The target is a ChrR-like protein with a cupin domain, from Actinomycetes, and the sequence shown may be just one domain of it. The site is a patch of β-strands and adjoining loops, engaged by an antibody Fv.

Target sequence: MLTRIARWAPGTTSGAEVIRHEYVEEVYLLEGELTDLTLQRTFRPGDYACRPPGMPHGPYTTGTGCVMLEIRYSAG

Starting Fv: VH: QVQLQQPGTELVKPGASVKLSCKASGYTFTDSFMHWVKQRPGQGLEWIGHIYAELRLINYNEKFKRMATLTVDKSSSTAYMQLSSLTSEDSAVYYCARTEIRHYHQVDYWGQGTSVTVSS VL: EIQMTQTTSSLSASLGDRVTISCRASQDIYNVLNWYQQKPDGTVKLLIYYASKLQSGVPSRFSGSGSGTDYSLTISNLEQEDIATYFCQQTDDTPWTFGGGTKLEIK

In silico complex, binder last:
Amino acid sequence: MLTRIARWAPGTTSGAEVIRHEYVEEVYLLEGELTDLTLQRTFRPGDYACRPPGMPHGPYTTGTGCVMLEIRYSAG
Amino acid sequence: QVQLQQPGTELVKPGASVKLSCKASGYTFTDSFMHWVKQRPGQGLEWIGHIYAELRLINYNEKFKRMATLTVDKSSSTAYMQLSSLTSEDSAVYYCARTEIRHYHQVDYWGQGTSVTVSS
Amino acid sequence: EIQMTQTTSSLSASLGDRVTISCRASQDIYNVLNWYQQKPDGTVKLLIYYASKLQSGVPSRFSGSGSGTDYSLTISNLEQEDIATYFCQQTDDTPWTFGGGTKLEIK
């Protein structure tokens, strides 16, 4: 289980690969913008996403940088 | 020195297909999207779609989905767009343009365009 | 699909003038807007991104402003090389869409 505020610098990417994990991940964007290259959507402050176990998502990129609340826990 | 090289002209008969190329140099091709944009004479610009070169993730404008097919060849850093079942309405200049994934919204370099003429 | 409208299709101005080109979105695009210059030979260059940020290598006489649905490109101190058509584009949501363009002529 994890709850954190994460900050990404301008021009940051999560890498080149699609991400999958076995925990549930909830993300609430607080500042800036973040693009999910699989969904091809740019999230902005106030946007929320929930990633169930095994969901393909990302890779991510941010041009301006961003701040987000991340919550991770096991389903079940 | 980012460059996107496109052939200058293509002459095609109605009902035929054409495969347009866009050869990239001066940057890491797989860290980018290649976009394709149509411009008919005297008209504005229409976004056809884009392809992320590394993962081959494609998004098409629904208007073009039935006639356009986007592909890449990573080893030659070349993007392709095949247009099928061409009519005179498809006569246009077709641009390729790139975005880097780190700057997803900045379509910062454009090719010179390929002029496609569909005529008998 | 988000529609982008440039109501002025052509503009005439004198060298040294300041001109403003308008662009309106059919919904809020959260400043995710580009401006392009297309020269008469067909060459296209990005001028402005995120509504107001100047692309590297673009002269500082170009500036962008606006928010919500209403955006503007301003060109100060017009030069001969500024003869071109100017397009806005939103990249907030696919399909990415362009305005109809504003052709700038210098008298």
């Amino acid at each position: 289980m994890l709850t954190r505020i994460a900050r990404w610098a301008p021009g940051t990417t999560s890498g080149a690969e699609v991400i999958r994990h076995e925990y549930v991940e909830e993300v609430y964007l607080l500042e800036g913008e973040l693009t999910d290259l699989t969904l091809q959507r740019t999230f902005r402050p106030g946007d929320y996403a929930c990633r169930p176990p095994g969901m393909p998502h990302g890779p991510y990129t941010t041009g301006t940088g961003c701040v987000m609340l991340e919550i991770r826990y096991s389903a079940g | 020195q980012v460059q996107l090289q496109q052939p200058g002209t293509e002459l095609v008969k109605p009902g035929a297909s054409v495969k347009l190329s866009c050869k990239a140099s001066g940057y890491t091709f797989t860290d980018s999207f290649m976009h394709w944009v149509k411009q008919r004479p005297g008209q504005g610009l229409e976004w056809i779609g884009h392809i992320y070169a590394e993962l081959r993730l494609i998004n098409y404008n629904e208007k073009f989905k039935r006639m356009a097919t986007l592909t890449v060849d990573k080893s030659s850093s070349t993007a392709y767009m095949q247009l099928s079942s061409l009519t005179s309405e498809d006569s246009a200049v077709y641009y390729c343009a790139r975005t880097e994934i780190r700057h997803y919204h900045q379509v910062d370099y454009w090719g010179q365009g390929t002029s496609v003429t569909v005529s008998s | 699909e988000i529609q982008m409208t440039q109501t002025t299709s052509s503009l005439s101005a004198s060298l040294g003038d300041r001109v403003t080109i308008s662009c309106r979105a059919s919904q809020d695009i959260y400043n995710v807007l580009n401006w392009y210059q297309q020269k008469p030979d067909g060459t296209v260059k990005l001028l402005i991104y995120y509504a107001s940020k100047l692309q590297s290598g673009v002269p500082s006489r170009f500036s962008g402003s606006g928010s919500g649905t209403d955006y503007s490109l301003t060109i100060s101190n017009l030069e001969q090389e500024d003869i071109a058509t100017y397009f806005c584009q939103q990249t907030d949501d696919t399909p990415w869409t362009f305005g109809g363009g504003t052709k700038l002529e210098i008298k």

Numbering is sequential along each chain. Antibody residues are labeled HC (heavy chain) or LC (light chain), and unlabeled residues belong to the target. All structures and binding effects described here come from computational prediction, not from measurement.

In the starting model, HC F33, HC Y52, HC I101 and HC Y104 surround the hydrophobic L37. HC H50 and HC N59 hydrogen-bond to Q40, HC H105 to T42 and LC Y50 to E33, while LC D92 forms a salt bridge with R44. Each variant is compared with the parent, meaning the best design up to that point, whose mutations it inherits.

The combination of HC F33H in CDR-H1 and HC Y104H in CDR-H3 is predicted to be highly damaging. Both original rings rest against L37, and HC Y104 also covers T35. The variant cannot be placed reliably on the target, possibly because smaller, more polar imidazoles make a poor cover for this patch.

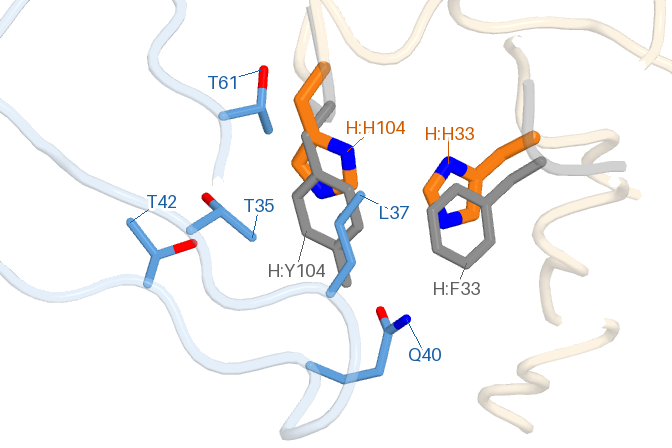
HC Y104H and HC F33H near T35, L37 and Q40, with old side chains in gray, new ones in orange and target residues in blue. Only one of the repeated predictions is pictured each time, with dashes for its possible hydrogen bonds; only those that persist from model to model count as bonds in the text.

HC L57I in CDR-H2, paired with LC W96L in CDR-L3, is predicted to be tolerated. The HC leucine only grazes L37, T38 and Q40, whereas isoleucine settles against T38. LC position 96 has no consistent target contact with either side chain. With no net gain, the parent stays.

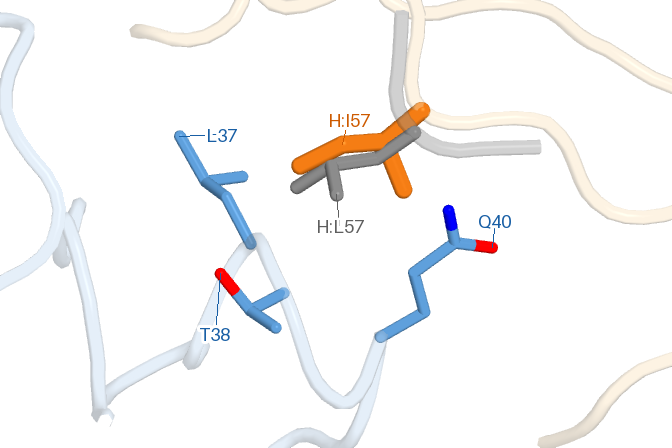
HC L57I beside L37, T38 and Q40.

With HC Y104F alone, predicted affinity is lower. Phenylalanine keeps the ring that lies on T35 and L37 in the parent, yet no dependable complex emerges. The hydroxyl therefore seems to matter, although the parent's packing contacts do not show why.

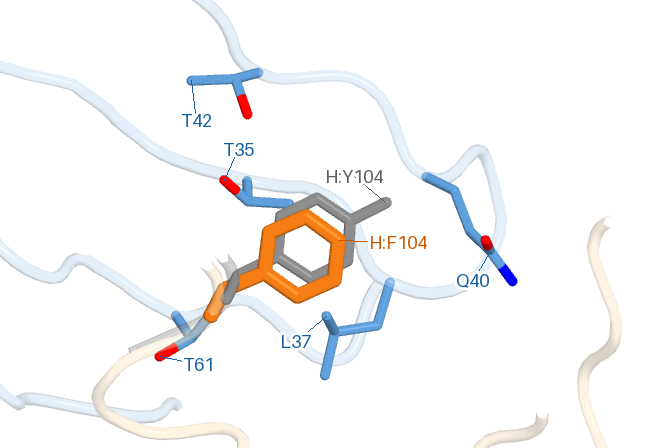
HC Y104F with T35, L37, Q40, T42 and T61.

Combining HC Y104F with LC K53E and LC Q55Y, both in CDR-L2, is computed to be strongly unfavorable. Neither LC position touches the target consistently in the parent, and the variant's binding mode is uncertain. The LC mutations fail to compensate for the missing hydroxyl and may add a cost of their own.

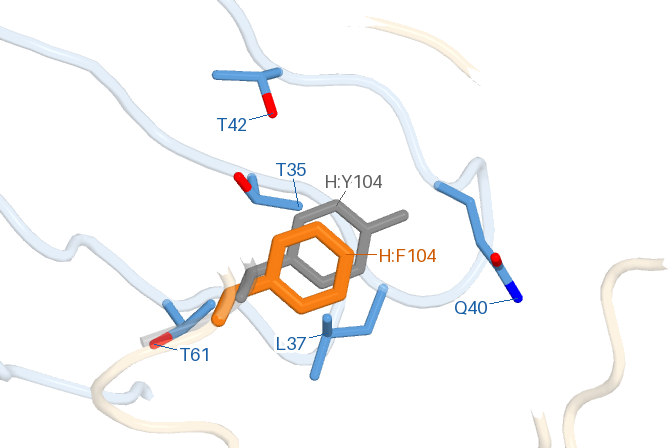
HC Y104F near T35, L37 and T61.

For HC L57Y with HC Y104S, predicted affinity is much lower. Serine removes the ring that covers T35 and L37, while tyrosine adds bulk where HC L57 skims the surface. No reliable arrangement is found for the complex, and either mutation could contribute.

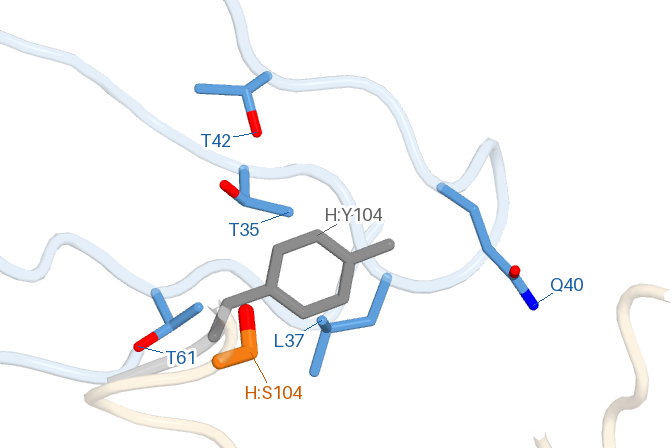
HC Y104S near T35, L37 and Q40, with the variant superposed on the parent's pose.

A variant carrying HC L55Y, HC I101L and LC Y30S is predicted to be severely damaging. In the parent, HC L55 (CDR-H2) meets P59, LC Y30 (CDR-L1) lies against R44, and HC I101 (CDR-H3) contacts L37 while its backbone hydrogen-bonds to T61. These widely separated sites change together and the model loses a well-defined pose, so the cause cannot be localized.

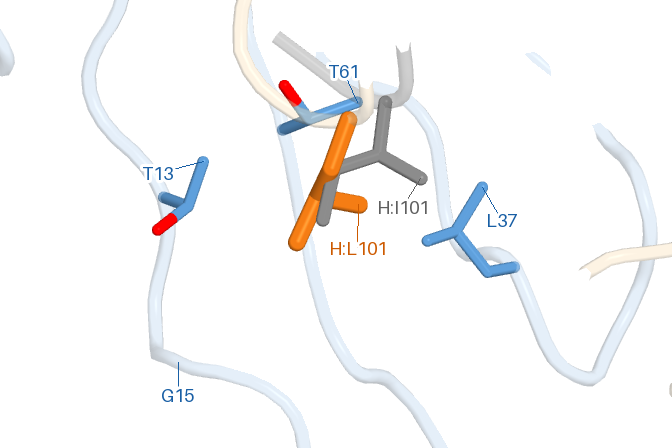
HC I101L among T13, G15, L37 and T61.

HC F33L together with HC L55I is computed to be strongly favorable, and this variant becomes the parent. HC L33 gives up the phenylalanine's contact with L37, but HC I55 keeps P59 and adds A16. HC Y52 now also reaches A16 and P59, and HC E54 reaches A16. CDR-H2 appears to sit more closely against these nonpolar loop residues, though the two mutations' shares are unknown.

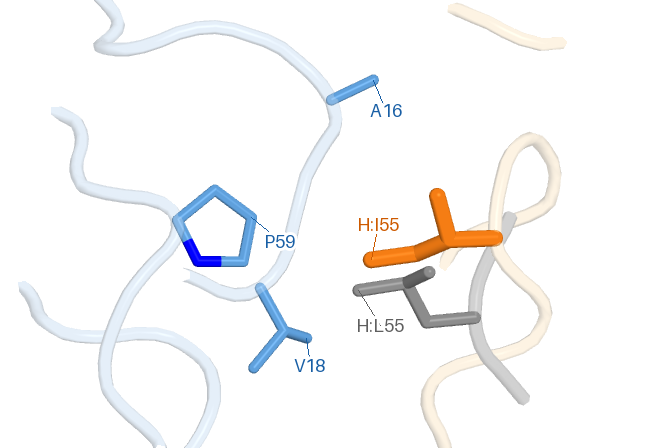
HC L55I next to A16, V18 and P59.

With HC Y52M in CDR-H2 and LC D92F in CDR-L3, predicted affinity falls sharply. The first replaces a ring spanning A16, L37 and P59 with a flexible chain, and the second removes the carboxylate that pairs with R44. Either loss could help explain why the variant finds no convincing position on the target.

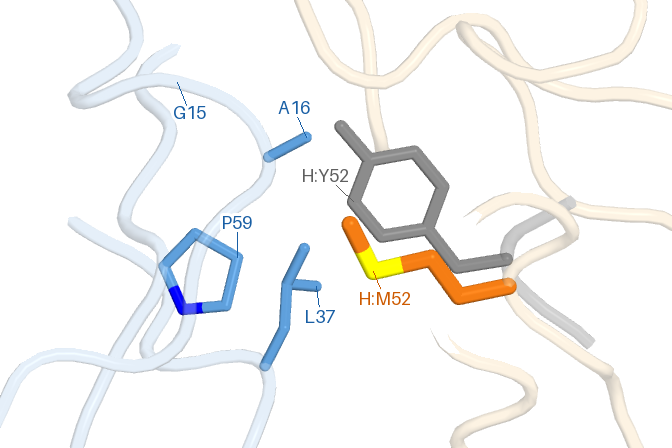
HC Y52M with G15, A16, L37 and P59.

The CDR-H2 pair HC H50N and HC Y52G is computed to be unfavorable. Asparagine preserves the hydrogen bond to Q40, but glycine has no side chain to cover A16, L37 or P59. Packing is also lost between HC E54 and A16, HC I101 and L37, and HC Y104 and T61. The vacated space is the likelier cause, although neither mutation is tested alone.

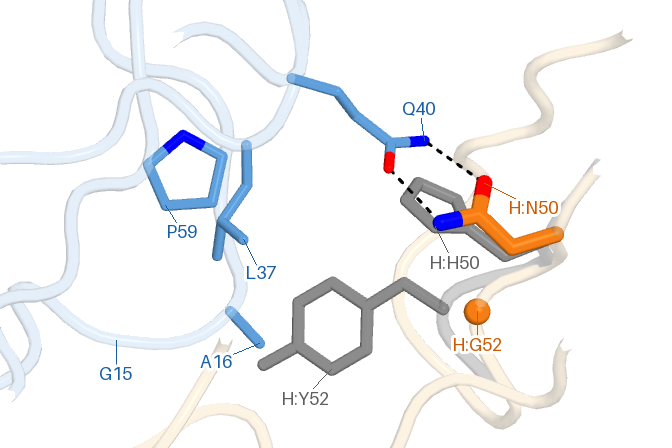
HC Y52G and HC H50N near A16, L37, Q40 and P59.

Introducing HC L57Y with LC D93I in CDR-L3 is predicted to be very damaging. In this parent HC L57 rests on L37, and LC D93 only brushes Q40. The variant's placement is unreliable. Tyrosine may be too bulky at HC position 57, where leucine and isoleucine both fit, but each variant containing it also carries another mutation.

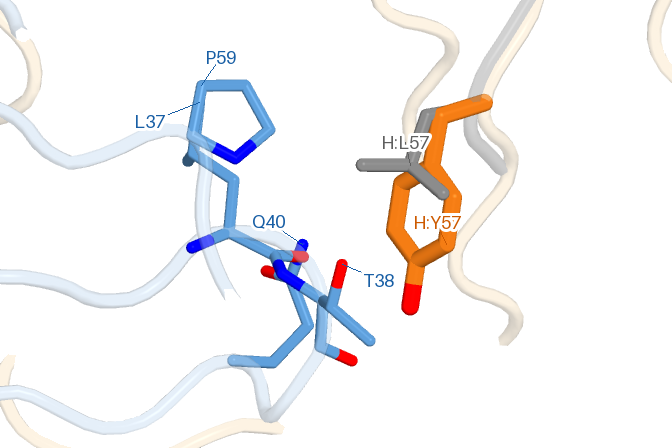
HC L57Y near L37, T38, Q40 and P59, with the variant overlaid on the parent's pose.

The triple mutation HC I55M, HC H105R and LC V32T is predicted to be advantageous and is carried forward. In the parent, HC H105 of CDR-H3 hydrogen-bonds to E33 and leans on T42. Arginine instead forms a salt bridge with E33 and hydrogen bonds to T35 and T42, despite approaching the similarly charged R44. The longer HC M55 adds E17 to its A16 and P59 contacts, while LC position 32 in CDR-L1 remains marginal. The new charge pair is a plausible contributor, but the gain belongs to the set.

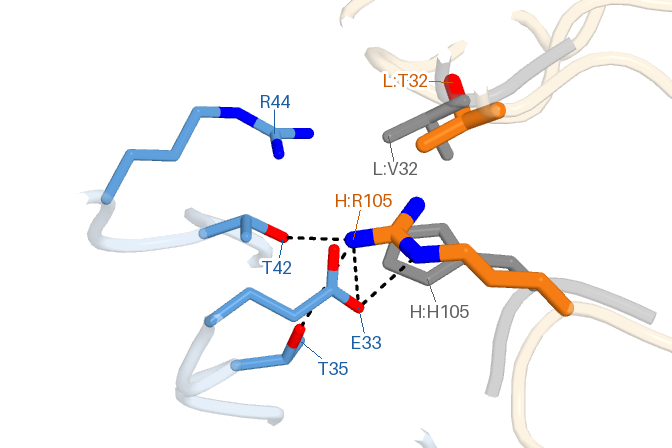
HC H105R and LC V32T with E33, T35, T42 and R44.

HC Y52T with LC Y30K leaves predicted affinity essentially unchanged, and the parent is kept. HC Y52 packs only on L37 in this parent, and threonine hardly reaches it. Lysine still lies along R44 but brings a like charge close. The hydrogen bonds from HC H50 to Q40 and HC R105 to T35 disappear, while HC I101 gains A16, HC R102 gains T13 and LC Y50 gains G63. These shifts may offset one another, and neither tyrosine appears indispensable here.

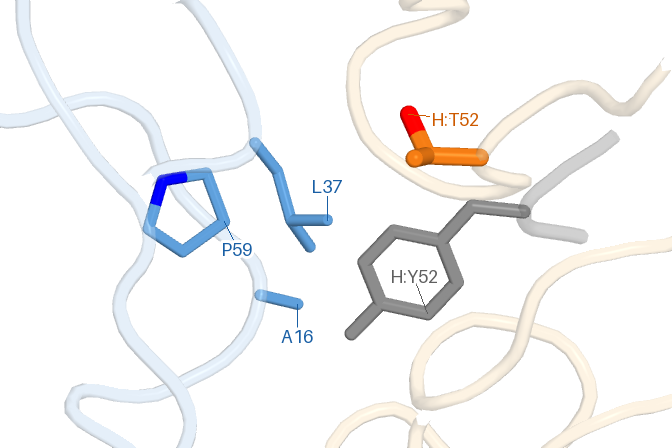
HC Y52T beside A16, L37 and P59.

On its own, HC Y104T is computed to be highly unfavorable. The parent's tyrosine covers T35, L37 and T61 and hydrogen-bonds to Q40, whereas the threonine variant yields no trustworthy complex. A hydroxyl on a short side chain is apparently not enough. Together with the phenylalanine result, this suggests that both ring and hydroxyl are needed.

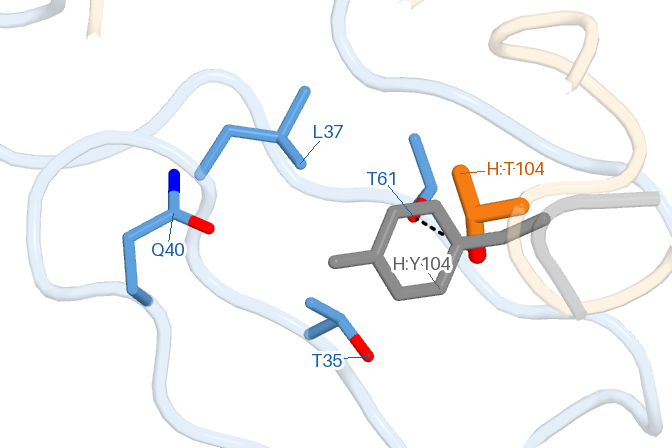
HC Y104T with T35, L37, Q40 and T61.

With LC Y30Q, LC T32I and LC D92E, predicted affinity is far lower. Glutamate keeps the salt bridge to R44 and packs against it, but glutamine largely loses the contact that tyrosine made there. Isoleucine only grazes E33. HC R105 loses its hydrogen bond to T35, while HC I101 gains packing on T61. Poorer coverage of R44 may contribute, but the contacts do not fully explain so large a drop.

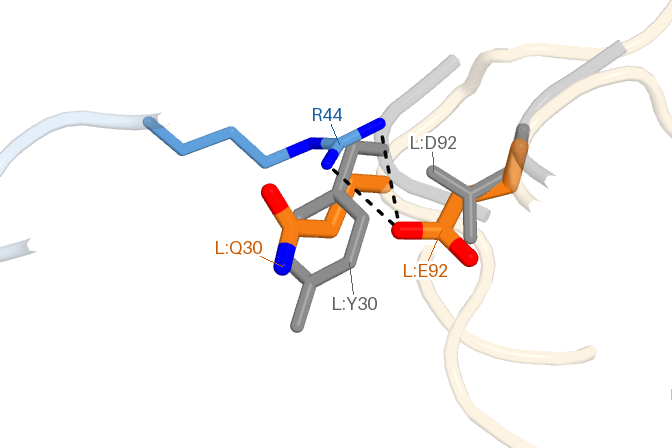
LC D92E and LC Y30Q beside R44.

The single mutation HC R105E is predicted to be severely damaging. It removes the arginine's bonds to E33, T35 and T42, and the binding mode becomes uncertain. Although an acid might seem suited to nearby R44, repulsion from E33 probably dominates at this position.

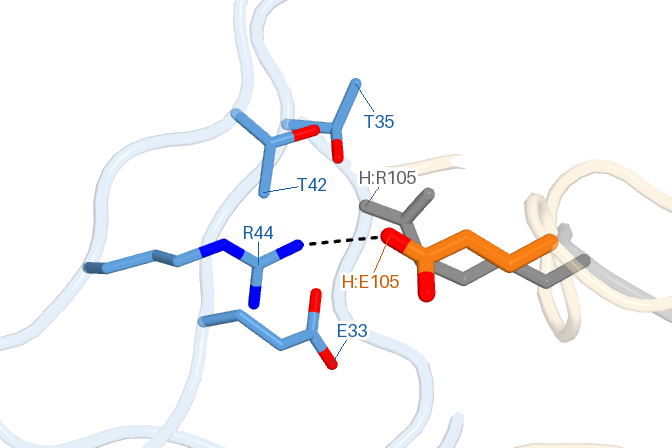
HC R105E among E33, T35, T42 and R44.

HC D31R in CDR-H1 gives higher predicted affinity and is retained in the new parent. Aspartate makes no lasting target contact, whereas the longer arginine packs against A16. HC I101 also gains P59, and LC Y50 gains G63. No salt bridge appears, so the benefit may come from added reach and a closer overall fit.

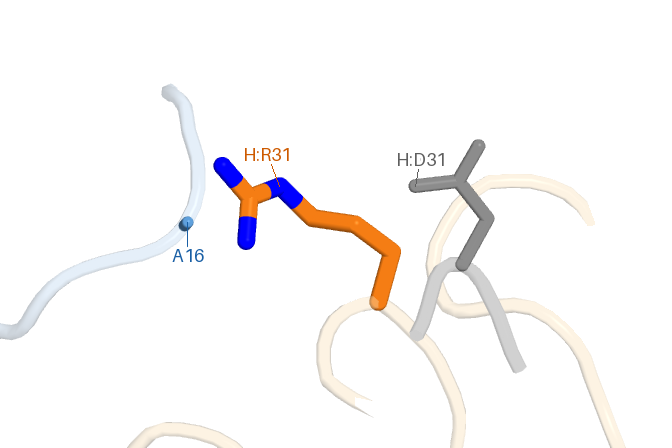
HC D31R next to A16.

HC R105S is computed to be unfavorable. Serine makes no persistent target contact, so the salt bridge to E33 and the hydrogen bond to T42 are lost, as is the bond from LC Y50 to E33. Relieving the like-charge approach to R44 does not appear to compensate. The milder penalty than for glutamate fits a loss of attraction without added repulsion.

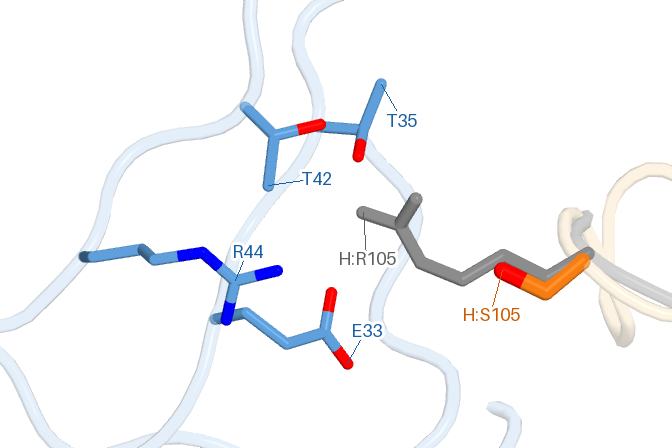
HC R105S with E33, T35, T42 and R44.

HC E54Q and HC I58L, both in CDR-H2, are together predicted to be tolerated. Glutamine keeps the A16 contact and replaces a like-charge approach to E17 with a hydrogen bond, while HC position 58 stays at the fringe of Q40. The seemingly better local chemistry brings no clear gain, and the parent stands.

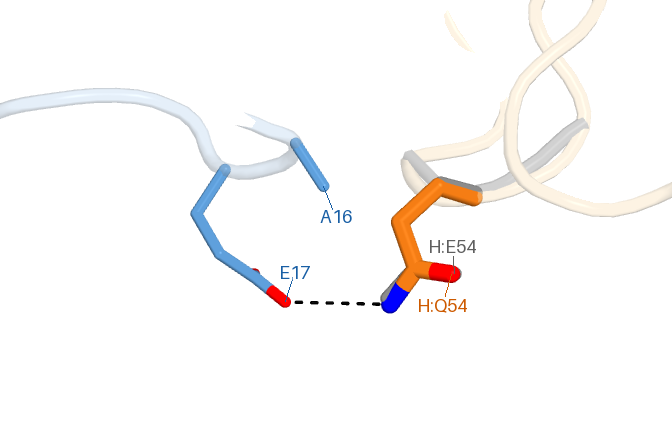
HC E54Q beside A16 and E17.

The best design overall is the variant that introduced HC D31R, which also carries HC F33L, HC L55M, HC H105R and LC V32T. Its interface is modeled with confidence, and its predicted affinity is much higher than that of the starting Fv.

Final Fv: VH: QVQLQQPGTELVKPGASVKLSCKASGYTFTRSLMHWVKQRPGQGLEWIGHIYAEMRLINYNEKFKRMATLTVDKSSSTAYMQLSSLTSEDSAVYYCARTEIRHYRQVDYWGQGTSVTVSS VL: EIQMTQTTSSLSASLGDRVTISCRASQDIYNTLNWYQQKPDGTVKLLIYYASKLQSGVPSRFSGSGSGTDYSLTISNLEQEDIATYFCQQTDDTPWTFGGGTKLEIK

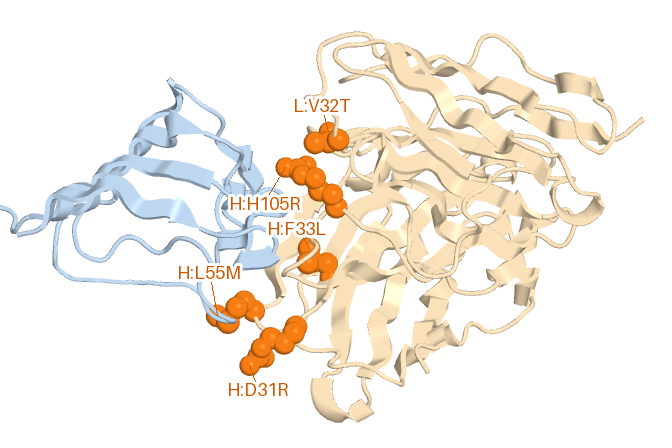
The whole final complex, with the target in pale blue, the Fv in pale orange and side chains that differ from the start as orange spheres.

The predictions favor a binder that covers L37 and its neighbors while pairing with the charges of E33 and R44. The clearest requirements lie in CDR-H3: tyrosine at HC 104, spanning T35, L37 and T61, and a side chain at HC 105 that can bond to E33 and T42, with arginine in the best design. HC I101 adds nonpolar packing and a backbone hydrogen bond to T61.

Coverage of the A16–V18 loop and P59 also appears beneficial. It comes from a long side chain at HC 31, tyrosine at HC 52 and aliphatic residues at HC 55 and HC 57, with leucine at HC 33 accompanying the closer fit. The best design keeps polar partners for Q40 at HC 50 and HC 59, LC Y50 against E33, and LC Y30 and LC D92 against R44, though none of these is tested singly.

The predictions argue most directly against replacing HC Y104, even with phenylalanine, and against an acidic or very short residue at HC 105. Less certainly, since the evidence comes from combined mutations, they disfavor glycine at HC 52, tyrosine at HC 57 and remodeling several LC residues around R44 at once.